Substitutions in a nanobody against HemY

The target is the bacterial heme biosynthesis protein HemY, possibly a single domain of it.

Target sequence: MIKLTENAVKEIKRVIVENNLPEDTGIRIGIKGGGCAGFTYVFDFDNKPGEFDEIFESGGVRVFADRKSLLYIDGTEVDFNTTLMDRGFKFNNPKAEAACGCGTSFSPKQPSFG

Starting nanobody, numbered sequentially rather than by an antibody scheme: QVQLVESGGGLVQPGGSLRLSCAASGFTLYRYNNYWVRQAPGKGPEWLSHMPAYSSTTKYTDSVKGRFTISRDNAKNTLYLQMNSLKPDDTAVYYCVARDYIMGNNAYWGQGTQVTVSS

Here is the predicted structure of the unmutated complex.
Amino acid sequence: MIKLTENAVKEIKRVIVENNLPEDTGIRIGIKGGGCAGFTYVFDFDNKPGEFDEIFESGGVRVFADRKSLLYIDGTEVDFNTTLMDRGFKFNNPKAEAACGCGTSFSPKQPSFG
Amino acid sequence: QVQLVESGGGLVQPGGSLRLSCAASGFTLYRYNNYWVRQAPGKGPEWLSHMPAYSSTTKYTDSVKGRFTISRDNAKNTLYLQMNSLKPDDTAVYYCVARDYIMGNNAYWGQGTQVTVSS
């Protein structure tokens, strides 16, 4: 499961409301290859779940994550930093063995593969 | 290809005005945190102004508040800095910066445009 902090929920809801996004809008969280530690987090607003997505809710926000990404990011807490120079989402991933200094890429612990 | 290109710099007398432009390609500025940063010779960078991702709010450092105005035209994918009441101390290279909404994974910088305020 992926958990959103109160700060993360506030920011997501602000964007949905201020930008008049559809009422069924949630967030997509995943990974892609790259970054200094091997994987980079992906974050988008979305309302169309994919065939292989897990769908859950945190703080009243729908979260979409594909099952393959969840192998690497399950248990992640998503926070939102509100300081001027560091404004953005922060990912606290218990499965990360190493992270880039920016905190947005990681090398996974040996993941469970199905 | 991701690119930021600044323009509009030049030589201006004290008290004058300039409007800087920053045209983005390869990504949507509105989805990024947008900033103007300047660097004077022999000094560290000074972060002047901010327009957050998915927002029309603006913030300014004290040294430019009331004189400079950041704005963004989403249809043209362009960030602007209107600079009024220019002083010699405003002489610097001005950069536009776009930082990824996800903790600044990708911070894109333009090449910079020179602003010189001299009589």

All structures and binding changes here are computed predictions, not laboratory measurements.

1. The first candidate makes Y101D and M103L in CDR3 of the starting design, our initial baseline. Y101 hydrogen-bonds to target E11 and rests against its E11, F80 and F89, while M103 lies along target N81, G88, F89 and K90. Both form backbone hydrogen bonds with F89. The predicted effect is strongly negative, and the baseline stays. The candidate cannot be placed on the target with confidence. Aspartate may be poorly suited to a site lined by phenylalanines and an acidic residue, though the two substitutions are not separated.

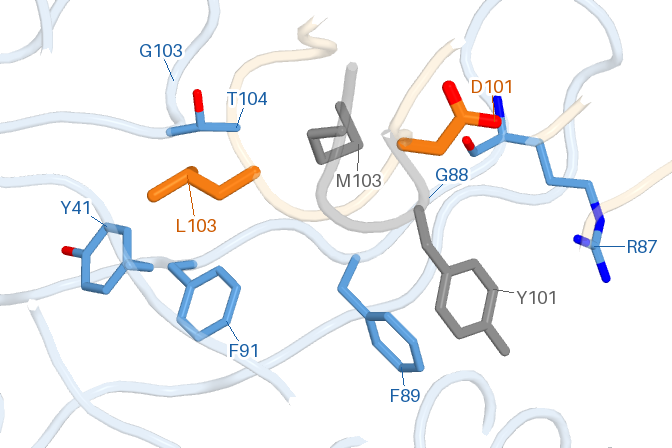
Y101D and M103L laid onto the earlier design's pose near target R87, G88 and F89, with old side chains gray, new ones orange and target residues blue. Throughout, dashed lines are the polar contacts of just the one model drawn; some don't hold up in repeat predictions, and the text doesn't count them.

2. Next come H50I in CDR2 and I102V in CDR3. H50 touches target L84 and R87, and I102 sits against target V42, F43 and F91. Predicted binding is stronger, so this becomes the baseline. I50 keeps only L84, and V102 exchanges V42 for Y41 while retaining F43 and F91. Isoleucine is a plausible nonpolar partner for L84, and valine may fit more easily among the aromatic rings.

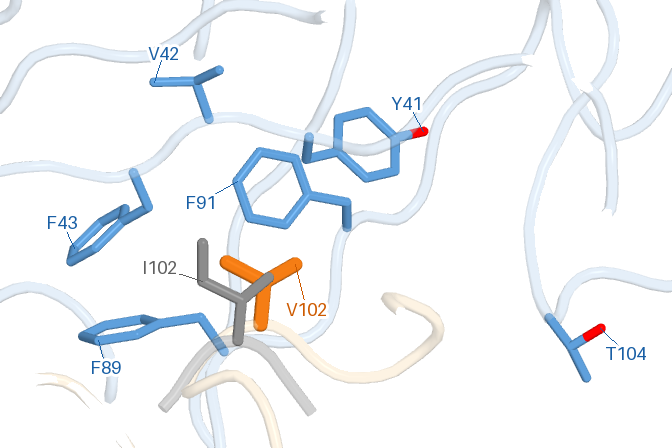
I102V beside target Y41, V42, F43 and F91.

3. This candidate combines K59Y in CDR2 with R99K and M103L in CDR3. K59 contacts target L84, R99 hydrogen-bonds to the backbone of target M85, and M103 spans target N81, D86 and G88 through K90. The modelled interface improves, and all three are carried forward. Y59 reaches target F113 as well as L84, K99 preserves the hydrogen bond, and L103 gives up only N81. The added aromatic surface may help. The result also suggests that leucine at 103 was not the main problem in candidate 1.

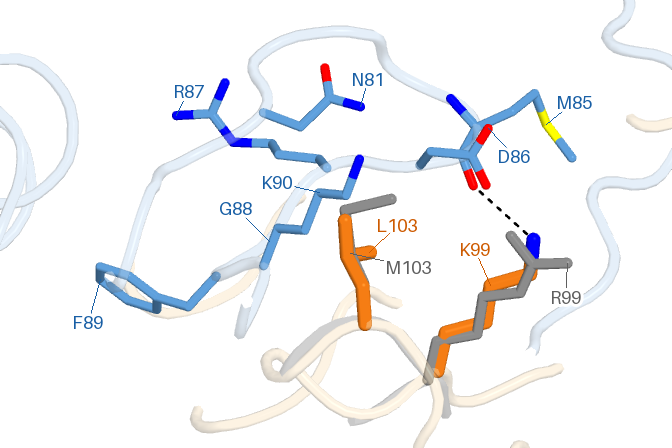
M103L and R99K with target N81 and the stretch from M85 to K90.

4. Y101T and L103S put small hydroxyl-bearing residues into CDR3. Y101 currently touches target E11, F80, G88 and F89, and L103 covers target D86, G88, F89 and K90. Computed binding goes down, and neither is kept. The nanobody settles differently, and both positions retain only their backbone hydrogen bonds to F89. Stripping the side-chain packing from both at once probably leaves that pairing poorly supported.

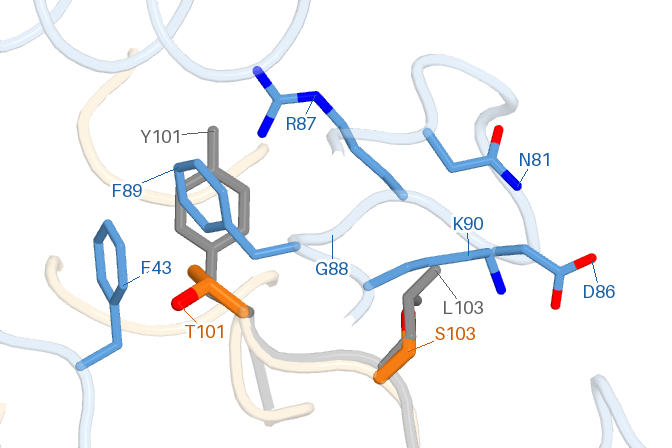
L103S and Y101T near target F43, D86, G88, F89 and K90.

5. The substitutions are R31Y in CDR1, P52S in CDR2 and V102I in CDR3. R31 forms a salt bridge with target D44, P52 leans on target R87, and V102 meets target Y41, F43 and F91. The result is a predicted loss, leaving the baseline in place. Y31 finds no lasting partner, S52 adds a hydrogen bond to R87, and I102 touches the same rings as valine. As the nanobody moves, its Y54 loses a backbone hydrogen bond to target R14 and its N105 leaves target T40. The missing salt bridge is one likely contributor.

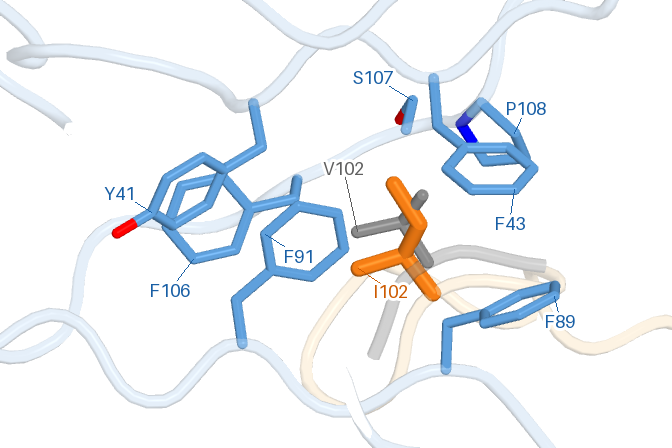
V102I among target Y41, F43, F89 and F91.

6. Y35F in CDR1 is paired with Y101N. Y35 hydrogen-bonds to the backbone of target L84, and Y101 has its hydrogen bond to target E11 and its packing around F80, G88 and F89. The predicted effect is positive, making this the new baseline. In an altered pose, F35 only grazes L84 and M85, while N101 keeps the F89 backbone bond and side-chain contact with F89. These reduced contacts do not explain the gain, but they suggest that neither tyrosine's hydroxyl is essential.

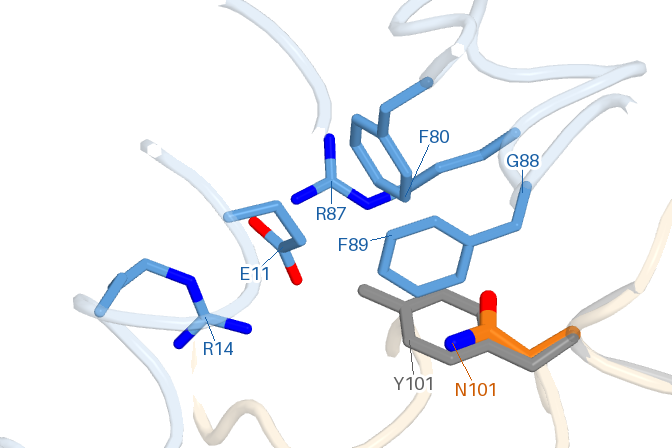
Y101N near target E11, F80, G88 and F89.

7. Y30R in CDR1 comes with T58E in CDR2. Y30 lies against target N19 and hydrogen-bonds to it, whereas T58 has no regular partner. Predicted binding is essentially unchanged, and the baseline is retained. R30 hardly reaches N19, E58 stays clear of the target, and the binder's Y54 gains a backbone hydrogen bond to N19. That new bond may offset the lost one, or Y30 may simply contribute little.

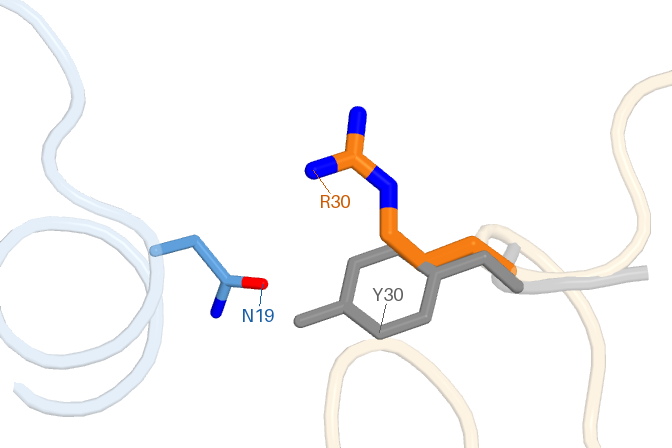
Y30R beside target N19.

8. This candidate has Y30N and F35L in CDR1, with N101I and L103I in CDR3. Y30 binds target N19, F35 skims target L84 and M85, N101 touches target F89, and L103 covers target D86 and G88 through K90. Computed binding goes up, and all four enter the baseline. N30 and L35 make only marginal contact, and the binder's Y54 again bonds to N19. I101 adds target F43, while I103 keeps leucine's partners. Isoleucine plausibly suits the two phenylalanines better than asparagine, and β-branched residues favor the extended backbone that pairs with F89. No single substitution can be credited.

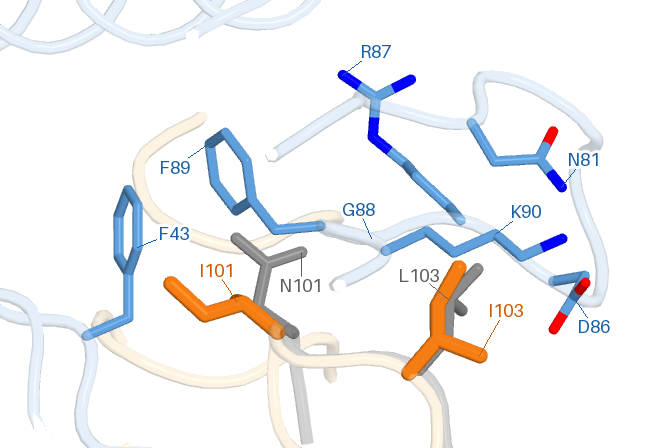
L103I and N101I with target F43, D86, G88, F89 and K90.

9. I101V, I103V and G104S all fall in CDR3. I101 contacts target F43 and F89, I103 contacts target D86 and G88 through K90, and the binder's G104 has no stable contact. The modelled interface deteriorates, so the baseline stands. With the nanobody repositioned, V101 keeps both phenylalanines, but V103 loses D86 and K90. S104 only brushes target Y41 and G103 through S105. Valine may be too short at 103, and replacing glycine may restrict the loop.

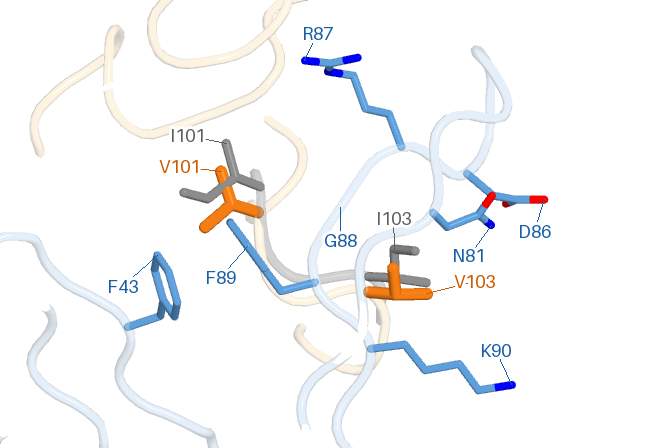
I103V and I101V with target F43, D86, G88, F89 and K90.

10. Here I50M accompanies I101W and N105W. I50 touches target L84, and I101 touches target F43 and F89. The binder's N105 rests on target T40 and hydrogen-bonds to the backbone of target Y41. A large predicted loss follows, and the candidate is dropped. M50 adds target R87, W101 adds target F45, and W105 spreads over target Y41, V42, F43, F91 and P108 without the hydrogen bond. The pose changes, with V102 trading target Y41 for F89 and I103 trading target K90 for R87. Despite their extra contacts, the tryptophans probably push CDR3 out of its fit.

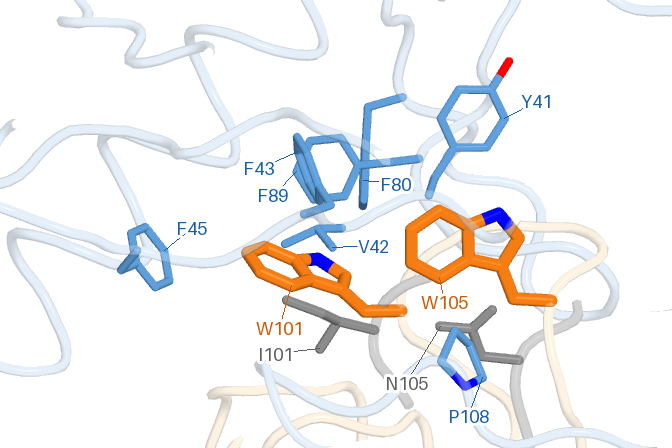
I101W and N105W near target Y41, V42, F43, F45, F89 and P108.

11. R31K, N33P and L35M in CDR1 join S55P in CDR2. R31 pairs with target D44, and N33 hydrogen-bonds to the backbone of target R87. L35 and S55 lightly touch target M85 and R14, respectively. Predicted binding is much weaker, and none is adopted. K31 keeps the salt bridge, but P33, M35 and P55 have no steady partners. The binder's Y54 loses its bond to target N19, while its P45, I103 and N106 pick up target F113, N81 and P108, respectively. Proline cannot replace asparagine's hydrogen bond, and two prolines may distort the loops.

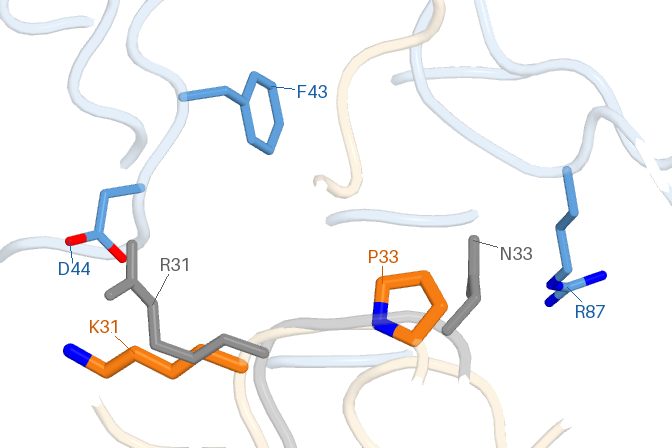
R31K and N33P near target F43, D44 and R87.

12. R31K appears again, with L35E, I101A and I103T. R31 holds target D44, L35 grazes target M85, and the two isoleucines cover target F43, D86 and G88 through K90. Computed binding falls sharply, and the baseline is kept. The salt bridge and F89 backbone bonds survive, but A101 loses its packing. T103 adds a hydrogen bond to the F89 backbone while packing against only D86 and G88. E35 makes no contact, and the binder's K99 lets go of M85. Lost nonpolar surface is a likely cause, and the acid at 35 may divert K99.

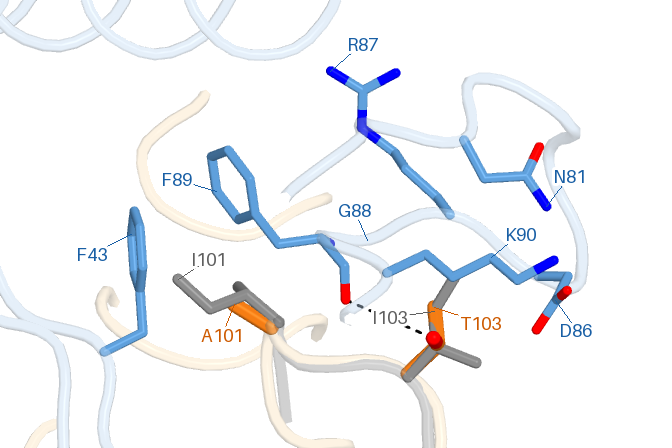
I103T and I101A with target F43, D86, G88, F89 and K90.

13. The pair is I101L and N105D. I101 lies against target F43 and F89, and N105 engages target T40 and the Y41 backbone. The predicted effect is negative, so both are set aside. L101 keeps F89 but misses F43. D105 leaves its old partners to contact target C102, with a backbone hydrogen bond, and the binder's I103 gains target N81. Branching position may matter at 101, and aspartate lacks the side-chain donor that asparagine can offer Y41.

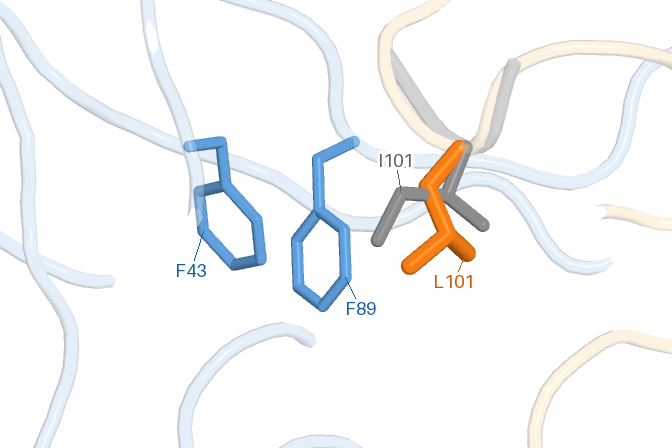
I101L beside target F43 and F89.

14. I101F is tried with A107E, also in CDR3. I101 touches both target F43 and F89, while A107 has no consistent target contact. Predicted binding is weaker, and the baseline holds. The nanobody sits differently, with F101 keeping F89 and its backbone bond but losing F43. E107 stays off the target. The rigid ring may fit less well than isoleucine, although an indirect effect of the new charge is possible.

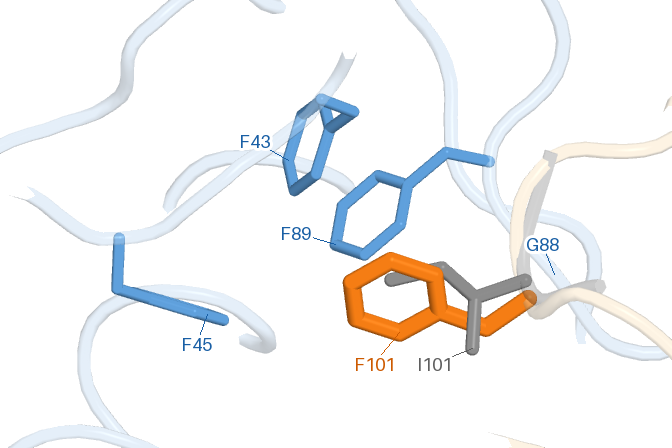
I101F near target F43, F45, G88 and F89.

15. I101F now comes with I103L. The outgoing isoleucines contact target F43 and F89 from 101, and target D86 and G88 through K90 from 103. Computed binding goes down, and the isoleucines remain. The pose moves, and F101 touches G88 and F89 but not F43, while L103 keeps all of isoleucine's partners. A second loss with F101, again without F43, strengthens the suspicion that the ring fits poorly.

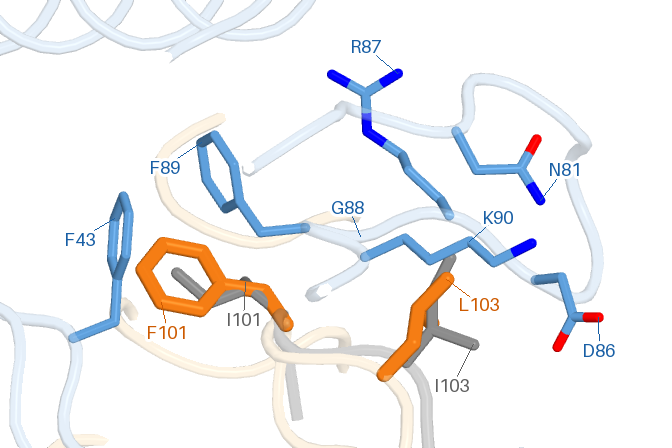
I103L and I101F with target F43, D86, G88, F89 and K90.

16. I101Y and I103M restore the starting residues, replacing the isoleucines that span target F43, D86 and G88 through K90. The modelled interface deteriorates, and the reversions are discarded. Y101 recovers its hydrogen bond to target E11 and touches target F80, G88 and F89, but not F43. M103 exchanges D86 for target N81, the nanobody shifts, and its V102 loses target Y41. This comparison favors the isoleucine pair, perhaps because a compact fit around F43 and F89 matters more than reaching E11.

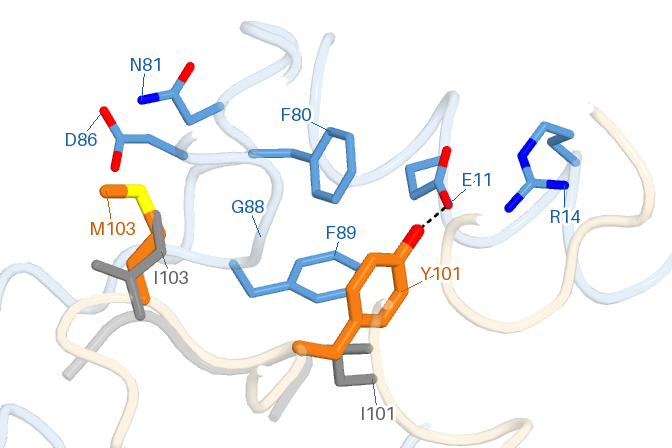
I103M and I101Y near target E11, F80, N81, D86, G88 and F89.

17. G104Y and N105M change neighboring CDR3 positions. G104 has no settled partner, while N105 touches target T40 and bonds to the target Y41 backbone. The outcome is a predicted loss, with no change of baseline. Y104 reaches target K90, and M105 keeps T40 without the hydrogen bond. The binder's V102 also loses Y41. Every replacement at 104 or 105 so far accompanies a loss, suggesting that glycine's flexibility and asparagine's amide help seat the loop.

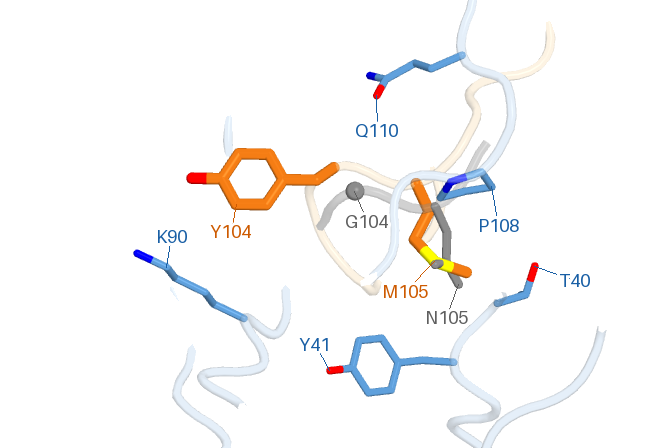
N105M and G104Y near target T40, Y41 and K90.

18. Y54R and S55L in CDR2 are combined with K99Q and N106D in CDR3. Y54 contacts target V15, N19 and F45, with backbone hydrogen bonds to target R14 and N19. S55 grazes R14, K99 bonds to the target M85 backbone, and N106 skims target F106 and P108. Predicted binding is weaker, and the baseline stays. R54 gains a salt bridge with target D44 and keeps V15, F45 and the N19 bond, but loses the R14 bond. L55 meets target R14, V15 and E18, Q99 only brushes target M85 and R87, and D106 loses contact. In the changed pose, the binder's I50 reaches R87 and its T57 bonds to R14, while its Y59 leaves target L84. The new contacts may not compensate for the lost aromatic ring and M85 bond.

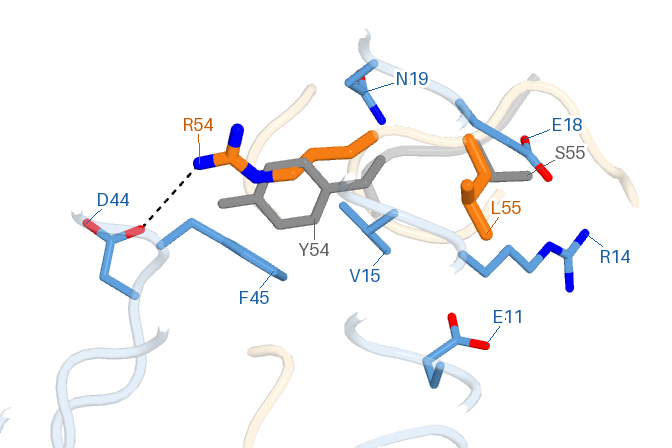
Y54R and S55L near target R14, V15, E18, N19, D44 and F45.

The best design overall is candidate 8, which differs from the start by Y30N, Y35L, H50I, K59Y, R99K, Y101I, I102V and M103I. Its predicted binding is much stronger than the start's, and its interface is modelled with confidence.

Final sequence: QVQLVESGGGLVQPGGSLRLSCAASGFTLNRYNNLWVRQAPGKGPEWLSIMPAYSSTTYYTDSVKGRFTISRDNAKNTLYLQMNSLKPDDTAVYYCVAKDIVIGNNAYWGQGTQVTVSS

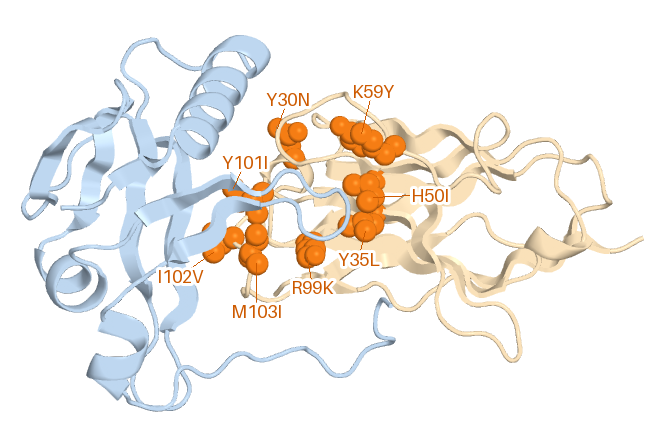
The whole final complex, with the target pale blue, the binder pale orange and side chains that differ from the start as orange spheres.

The predictions favor a CDR3 that pairs its backbone with target F89 through positions 101 and 103 and carries medium-sized, branched nonpolar side chains. I101 meets target F43 and F89, V102 sits among target Y41, F43 and F91, and I103 covers target D86 and G88 through K90. Beyond these, the favored residues are glycine at 104 and asparagine at 105, which bonds to the target Y41 backbone.

Around this core, the modelled interface keeps a positive charge at 31 for target D44, asparagine at 33 for the target R87 backbone, and a basic donor at 99 for the target M85 backbone. The binder's W47, I50 and Y59 give target L84 a nonpolar surround, and its P52 rests on R87. Its Y54 lies against target V15, N19 and F45, and its W109 against target P111 and F113. Binder positions 30 and 35 appear to need little direct contact.

The predictions disfavor aspartate or large rings at 101, shrinking 101 and 103 together, bulky residues at 104 and 105, and prolines at 33 and 55. Every candidate combines substitutions, so these preferences are inferred from groups, and extra contacts alone do not reliably bring a predicted gain.